The starting design was a nanobody set against a short helix and the neighbouring loops of a FeoA family protein from Geminocystaceae. Every structure and binding outcome described here was predicted, with no experimental measurement behind it.

The target sequence: MSNYFPLSDLKVGSQAIVAKLETQDEGIIRHLMAMGVIQGVNISLESKFPSYVLSVGKSRTALDKETASIIYVSQD

The starting nanobody: QVQLQESGGGVVGPGGSLRLACAFSGRVSSILVSAWFRQTPGEERDFVAAIERRSGDTSYGDFVEGRFTITRDNAKNTVNLQMNFLKPEDTADYYCAAAVAVGSRTKKIYWGQGTQVTVSS

A model of the two together, with the target as the first chain:
Amino acid sequence: MSNYFPLSDLKVGSQAIVAKLETQDEGIIRHLMAMGVIQGVNISLESKFPSYVLSVGKSRTALDKETASIIYVSQD
Amino acid sequence: QVQLQESGGGVVGPGGSLRLACAFSGRVSSILVSAWFRQTPGEERDFVAAIERRSGDTSYGDFVEGRFTITRDNAKNTVNLQMNFLKPEDTADYYCAAAVAVGSRTKKIYWGQGTQVTVSS
Repeated sequence: MSNYFPLSDLKVGSQAIVAKLETQDEGIIRHLMAMGVIQGVNISLESKFPSYVLSVGKSRTALDKETASIIYVSQD
Repeated sequence: QVQLQESGGGVVGPGGSLRLACAFSGRVSSILVSAWFRQTPGEERDFVAAIERRSGDTSYGDFVEGRFTITRDNAKNTVNLQMNFLKPEDTADYYCAAAVAVGSRTKKIYWGQGTQVTVSS
């Protein structure tokens, strides 16, 4: 059984795999897909302030709090 | 569950055009967003384009530079990628993807098998 927890609970400096996106908004989903933040992808959390900054492969992306709040992750 | 099947890949010279298609089957009414990604060996998948099922709003990767157009046909359960002015750096395996509602709150990404695009002189 997978332990999914919100991105807000991930410790800065650690890695996780995107497990699910909890939103009904097609625009938020499209935006996340455009940034590569999708189920199964490994991410690193670089900061939470002033915004969430993630490393996704070789790219860095910044998320506002509302977008970050719908991302759930798991750690191996 | 949603299945995705790509078609339309092939070999073309620089400056040429190709049209990729992705056919959806299964619980297609649960699709929220459809997209194309591409991948070269040893690299991560790059975002190419996405389109919302209901609104038709689109996003494109920066490298597209206006050369590609994503369209959808909800009646036929397909999404297409028109690729113009192709460059050798566009050579990759192209994958379609769909973000699908599963259950009441879960969203899942389904992927196709990929179709190869090769741009060479």

Residues are numbered sequentially along each chain, not by an antibody scheme. The binder's V33, A35, F37 and F47 gathered around M33 of the target helix, while its CDR2 loop met the charged target residues E26 and R30. CDR3 reached the target loop from E22 to Q24, and the binder's framework W111 rested against target I38. This design served as the first lead.

The predicted effect of A35→R with R54→H was to weaken binding greatly. In the current lead, A35 of CDR1 lay against target M33, and R54 of CDR2 touched target E26 and hydrogen-bonded to it through the backbone. The candidate could not be placed reliably on the target. A long, charged arginine plausibly suited the nonpolar site poorly, although the histidine may have contributed.

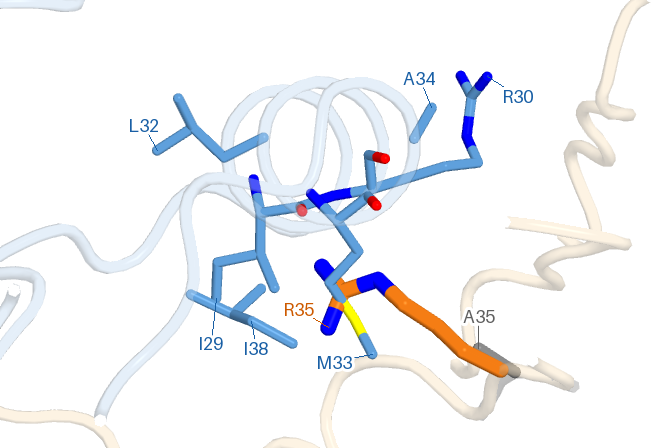
A35→R laid onto the earlier pose near target M33, A34 and I38, with the old side chain gray, the new one orange and target residues blue. Each close-up shows one of several predicted models, with close polar atoms joined by dashes; some don't hold up in repeat predictions, and the text doesn't count them.

The candidate carrying S59→P and T106→P showed a large loss in computed affinity. S59 of CDR2 had hydrogen-bonded to target R30, whereas T106 of CDR3 only grazed target E22. No dependable binding arrangement emerged. Proline lacks a hydroxyl group and restricts the backbone, so it may have both removed the bond and distorted the loops.

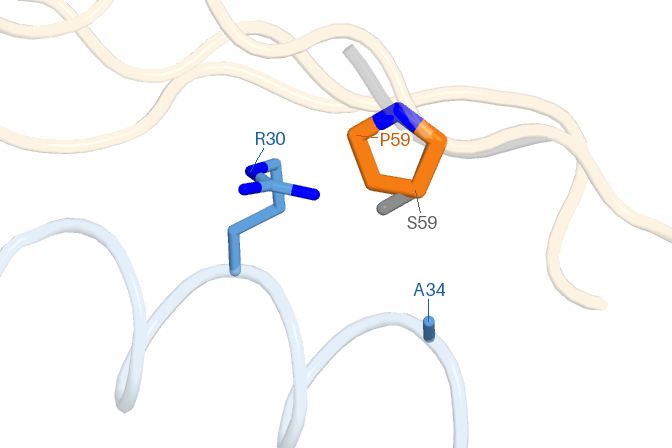
S59→P superimposed on the earlier pose, beside target R30 and A34.

Introduced into the current lead, L32→I and E52→Y produced a large predicted loss in binding. The binder's L32, in CDR1, had rested on target E26 and I29, and E52, in CDR2, had formed a salt bridge with target R30. The new contacts were uncertain, but neutral tyrosine cannot supply that charge pairing, which offered one likely explanation.

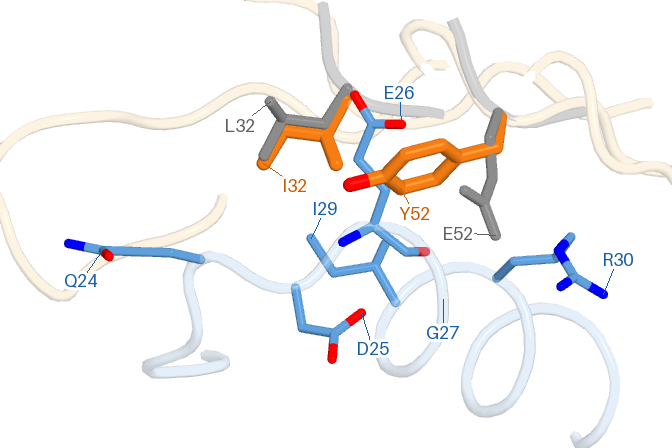
E52→Y and L32→I laid onto the earlier pose, near target E26, I29 and R30.

V33→E with R105→Y seemed to diminish modelled affinity sharply. V33 of CDR1 had sat among target E26, I29, R30 and M33, and R105 of CDR3 had made a salt bridge to target E22. The candidate found no convincing placement. Either putting a carboxylate in a snug, partly nonpolar site or removing the arginine's charge could have been responsible.

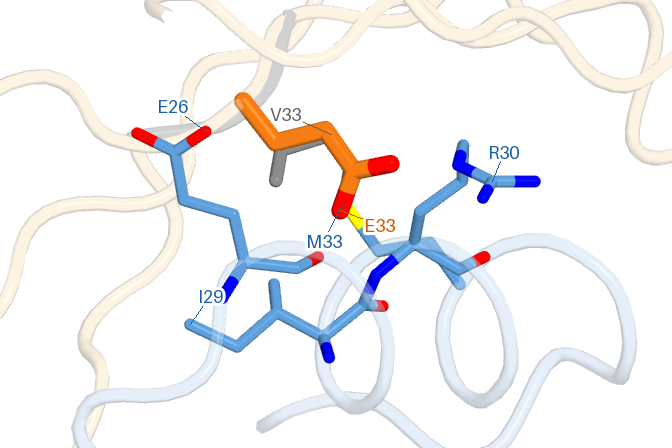
V33→E superimposed on the earlier pose, among target E26, I29, R30 and M33.

What A50→D and I109→A did to predicted binding was weaken it. A50 of CDR2 had touched target R30, and the backbone of I109 in CDR3 had hydrogen-bonded to target Q39. An aspartate near an arginine might look attractive, but a salt bridge needs room and suitable geometry. With no reliable model of the complex, the cause remained open.

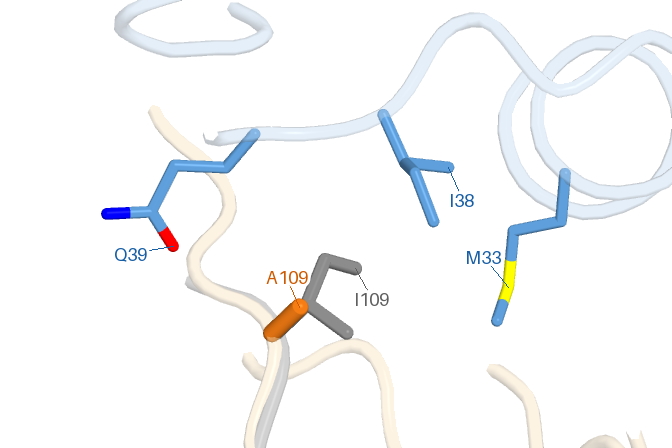
I109→A laid onto the earlier pose, near target M33, I38 and Q39.

Assessed against the target, the candidate with E52→D and R54→W lost predicted affinity. Both positions lay in CDR2 facing target E26, and E52 also paired with target R30. The new arrangement could not be established. Aspartate kept the charge but shortened its reach, while tryptophan replaced a positive charge near the acidic E26 with a bulky ring, and either might have hurt.

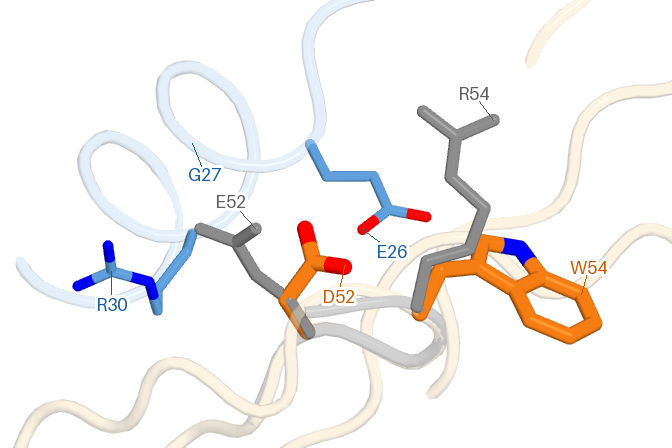
E52→D and R54→W superimposed on the earlier pose, beside target E26, G27 and R30.

In the current lead, D57→S and A101→V produced a gain in computed binding. Position 57 of CDR2 only brushed target R30 before and after, and position 101 of CDR3 had no persistent target contact in either form. Elsewhere, the binder's L32 exchanged target I29 for Q24, and its F37 lost touch with target I38. These contacts did not explain the gain. The candidate became the current lead, carrying both substitutions forward.

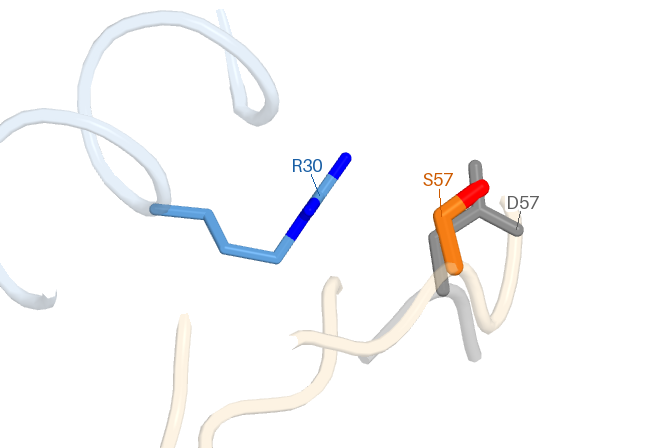
D57→S beside target R30.

V28→T with K107→R appeared to reduce predicted affinity. Position 28 of CDR1 made no lasting contact with the target as either residue. In CDR3, arginine at 107 did what lysine had done, hydrogen-bonding to the backbone of target T23 and lying against Q24 and I29. The contacts thus gave no reason for the loss.

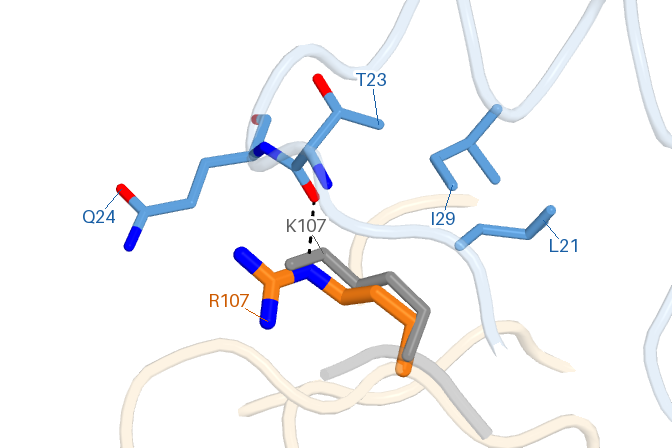
K107→R among target L21, T23, Q24 and I29.

The computed effect of S57→D with K107→R was to weaken binding. The restored aspartate remained at the fringe of target R30, and the arginine again reproduced the lysine's contacts. K107→R had now appeared in two losing candidates, suggesting that its broad, charged tip fitted less well near target I29, although the reversal at 57 could also have accounted for this result.

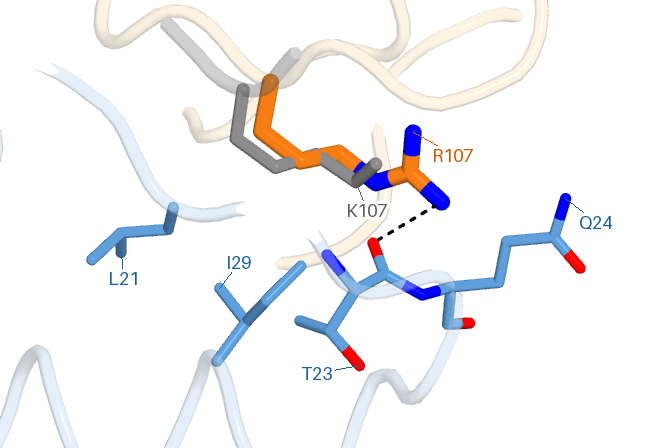
K107→R with target L21, T23, Q24 and I29 around it.

Brought into the current lead, E52→Y and T106→L caused a steep fall in predicted binding. The binder's T106 had by now settled against target K20, and E52 still paired with target R30. As with the earlier tyrosine at 52, no trustworthy complex was obtained. The repetition pointed to the lost salt bridge or the ring's bulk, without clearing the leucine.

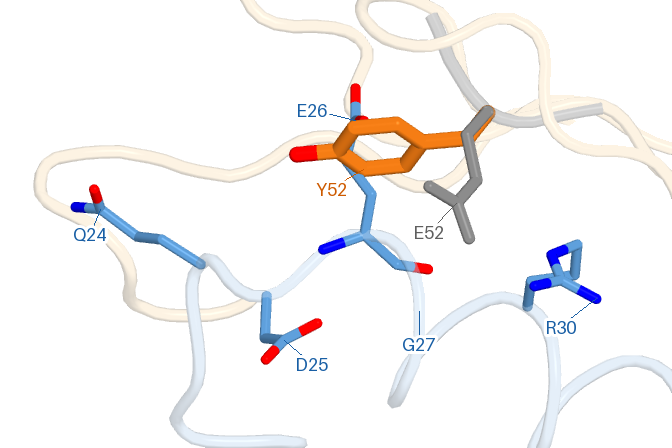
E52→Y laid onto the earlier pose, near target E26, G27 and R30.

A97→L with I109→S seemed to lower computed affinity greatly. Both CDR3 residues had made only glancing contact around target M33. Leucine now pressed on target I38, serine hydrogen-bonded with target Q39, and the nanobody shifted. Its framework reached target V41 and N42, while its L32 and V33 let go of target E26. The new contacts apparently failed to repay the displacement of CDR1.

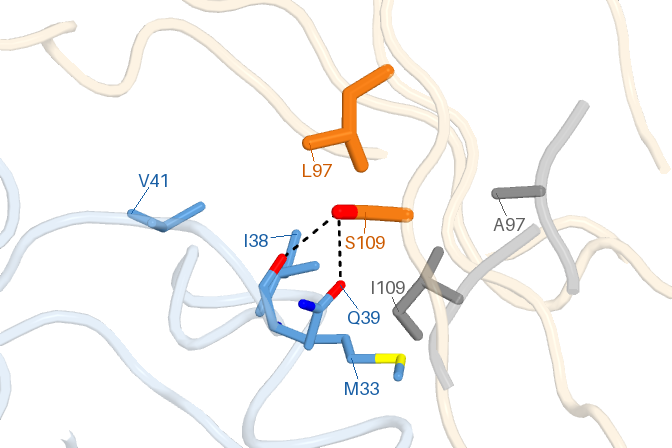
I109→S and A97→L near target M33, I38, Q39 and V41.

What R105→K and K107→I did to predicted binding was strengthen it greatly. In the current lead, R105 had merely skimmed target residues L21 to Q24. Lysine lay against target E22 and T23 and made a backbone-to-backbone hydrogen bond with T23. Isoleucine at 107 gave up the old bond to T23, bonded backbone to backbone with target L21, and nestled against L21, T23 and I29. The binder's A50 loosened its contact with target R30.

CDR3 thus ran along the target much as one strand pairs with another. Isoleucine favors an extended backbone and suits nonpolar neighbours, which may explain the fit, but neither substitution was tested alone. Both were kept, and this candidate became the current lead.

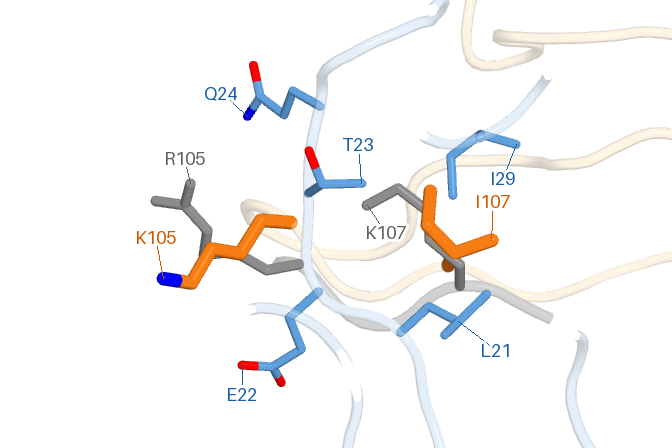
K107→I and R105→K along target L21, E22, T23, Q24 and I29.

The candidate bearing A35→I and K105→R registered a large loss in modelled affinity. Isoleucine kept the contact with target M33 and added I38, while arginine touched target Q24 and lacked the backbone bond to T23. The nanobody moved, bringing its F37 onto target G36, I38 and V41 and drawing its V33 off target E26 and I29. Extra bulk at 35 may have levered it away just as the CDR3 pairing was weakened.

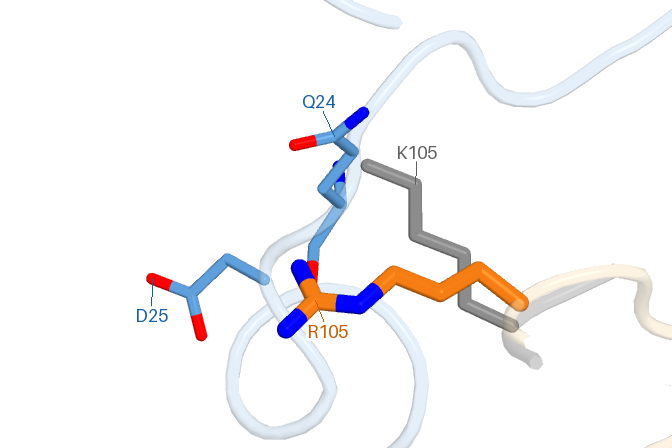
K105→R near target Q24 and D25, with the old binder laid onto the new pose.

Added to the current lead, T58→Q and A99→M produced a loss in predicted binding. Position 58 of CDR2 bonded to target R30 through its backbone, and glutamine preserved that bond. A99 of CDR3 had scarcely reached target I29 and M33, whereas methionine pressed against both and against I38. The added contact brought no net benefit, perhaps because the space was too tight.

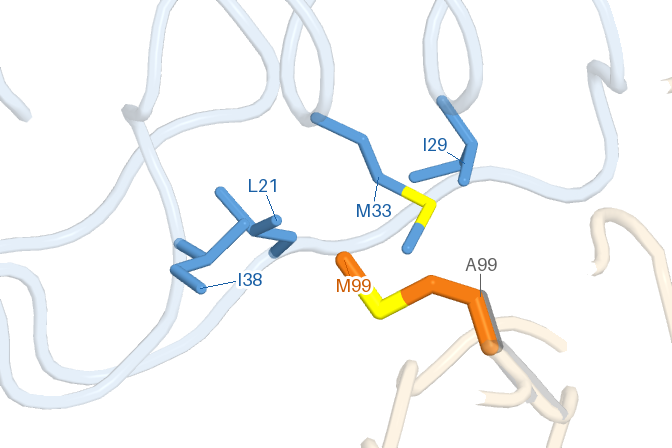
A99→M among target L21, I29, M33 and I38.

A99→L with I107→V appeared to diminish computed affinity severely. Leucine made fuller contact with target I29 and M33 than alanine had. Valine retained the backbone bond to target L21 but, being a carbon shorter, no longer rested against that residue. Crowding at 99 and poorer filling at 107 were both reasonable readings.

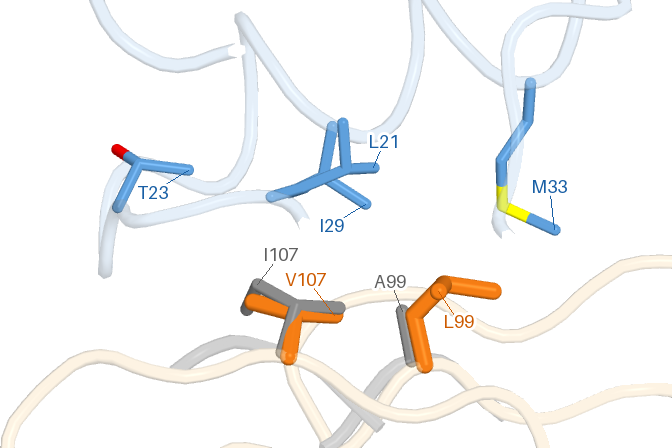
I107→V and A99→L beside target L21, T23, I29 and M33.

The modelled effect of A50→W with S55→R was to weaken binding drastically. Within CDR2, A50 had sat just within reach of target R30, and the backbone of S55 had hydrogen-bonded to target E26. The candidate had no well-defined position on the target. Such large side chains may have kept the loop from approaching the helix.

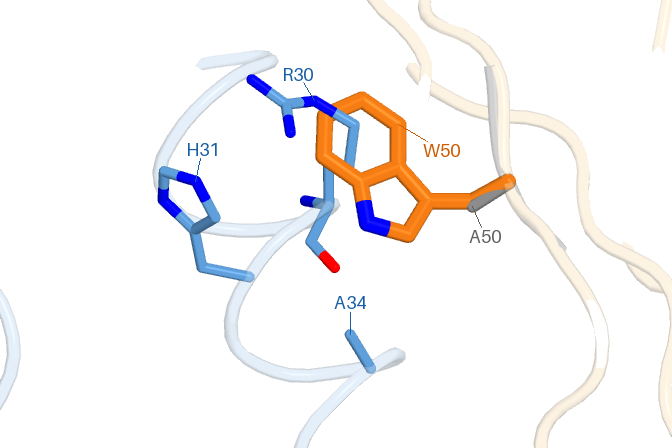
A50→W superimposed on the earlier pose, near target R30, H31 and A34.

Set against the target, the candidate with E52→K and I107→W suffered a large predicted loss in affinity. Lysine replaced the salt bridge to target R30 with a like-charge encounter, and the hydrogen bonds from binder S55 to target E26 and binder S59 to target R30 disappeared, although other contacts formed nearby. Tryptophan still covered target L21, T23 and I29 and bonded to the target backbone, but the backbone-to-backbone link with L21 was gone. Repulsion and disturbed pairing probably shared the blame.

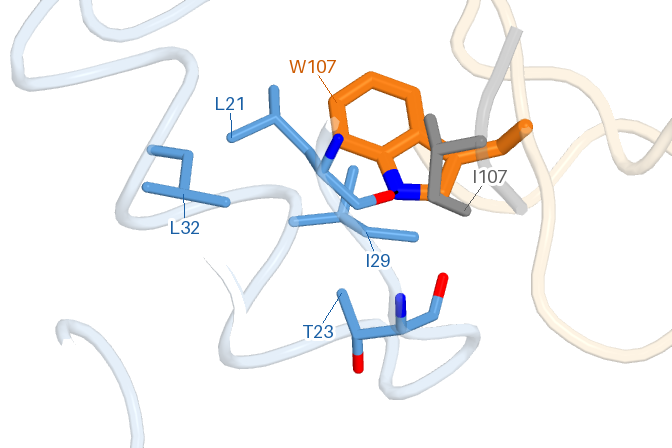
I107→W among target L21, T23, I29 and L32.

Introduced into the current lead, A35→L and E52→D produced a loss in computed binding. Leucine met target I38 instead of M33, and aspartate kept the salt bridge to target R30 but lost contact with E26. The nanobody slid much as it had with isoleucine at 35, its F37 gaining target G36, I38 and V41 as its V33 left target E26 and I29. That recurrence suggested that bulk at 35 displaced the binder.

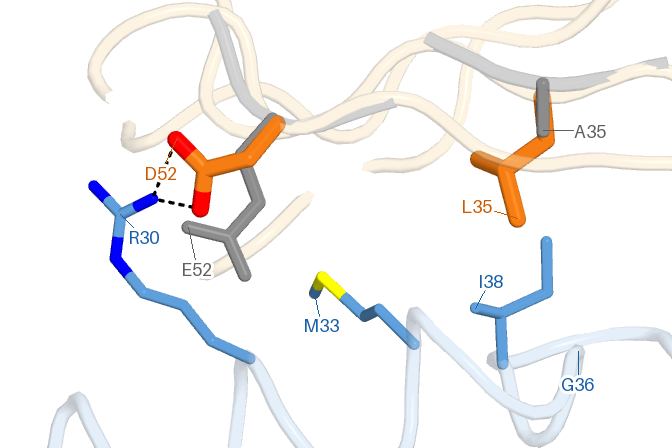
E52→D and A35→L near target R30, M33, G36 and I38, with the old binder laid onto the new pose.

The best design overall carried D57→S, A101→V, R105→K and K107→I. It was predicted to bind far better than the starting nanobody, and its interface was modelled with confidence.

Its sequence: QVQLQESGGGVVGPGGSLRLACAFSGRVSSILVSAWFRQTPGEERDFVAAIERRSGSTSYGDFVEGRFTITRDNAKNTVNLQMNFLKPEDTADYYCAAAVVVGSKTIKIYWGQGTQVTVSS

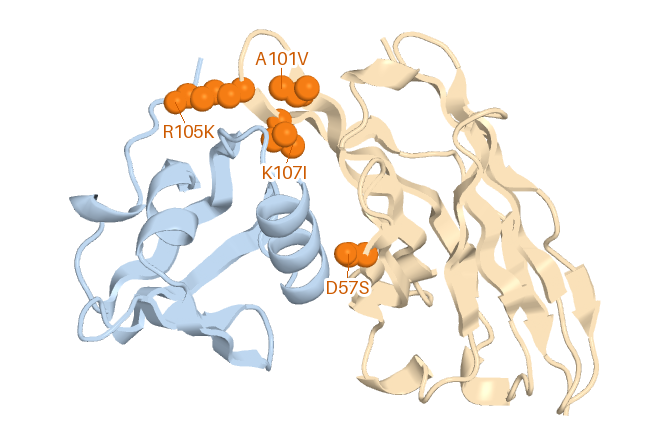
The whole final complex, with the target pale blue, the binder pale orange and the side chains that differ from the start as orange spheres.

The predictions favored a binder that met three neighbouring features of this target. Around target M33 and I38, they favored a nonpolar surface built from the binder's V33, A35, F37, F47, I109 and W111, with position 35 kept small. At target R30, they favored glutamate at binder position 52 for a salt bridge and serine at 59 for a hydrogen bond, while the backbone of binder residues 53 to 55 held target E26. Along target L21 to T23, they favored backbone pairing with CDR3, with lysine at 105 and isoleucine at 107, the latter lying against target L21 and I29. Serine at 57 and valine at 101 were favored together for no evident structural reason.

Because substitutions came in pairs, each single-position preference remained an inference. The candidates predicted to fare worse included those that enlarged the binder's alanines at 35, 50, 97 or 99, put a charge at 33, replaced E52, introduced prolines at 59 and 106, or placed arginine, valine or tryptophan at 107. New contacts toward target V41 never brought a predicted gain when they came with CDR1 losing part of its hold on the helix.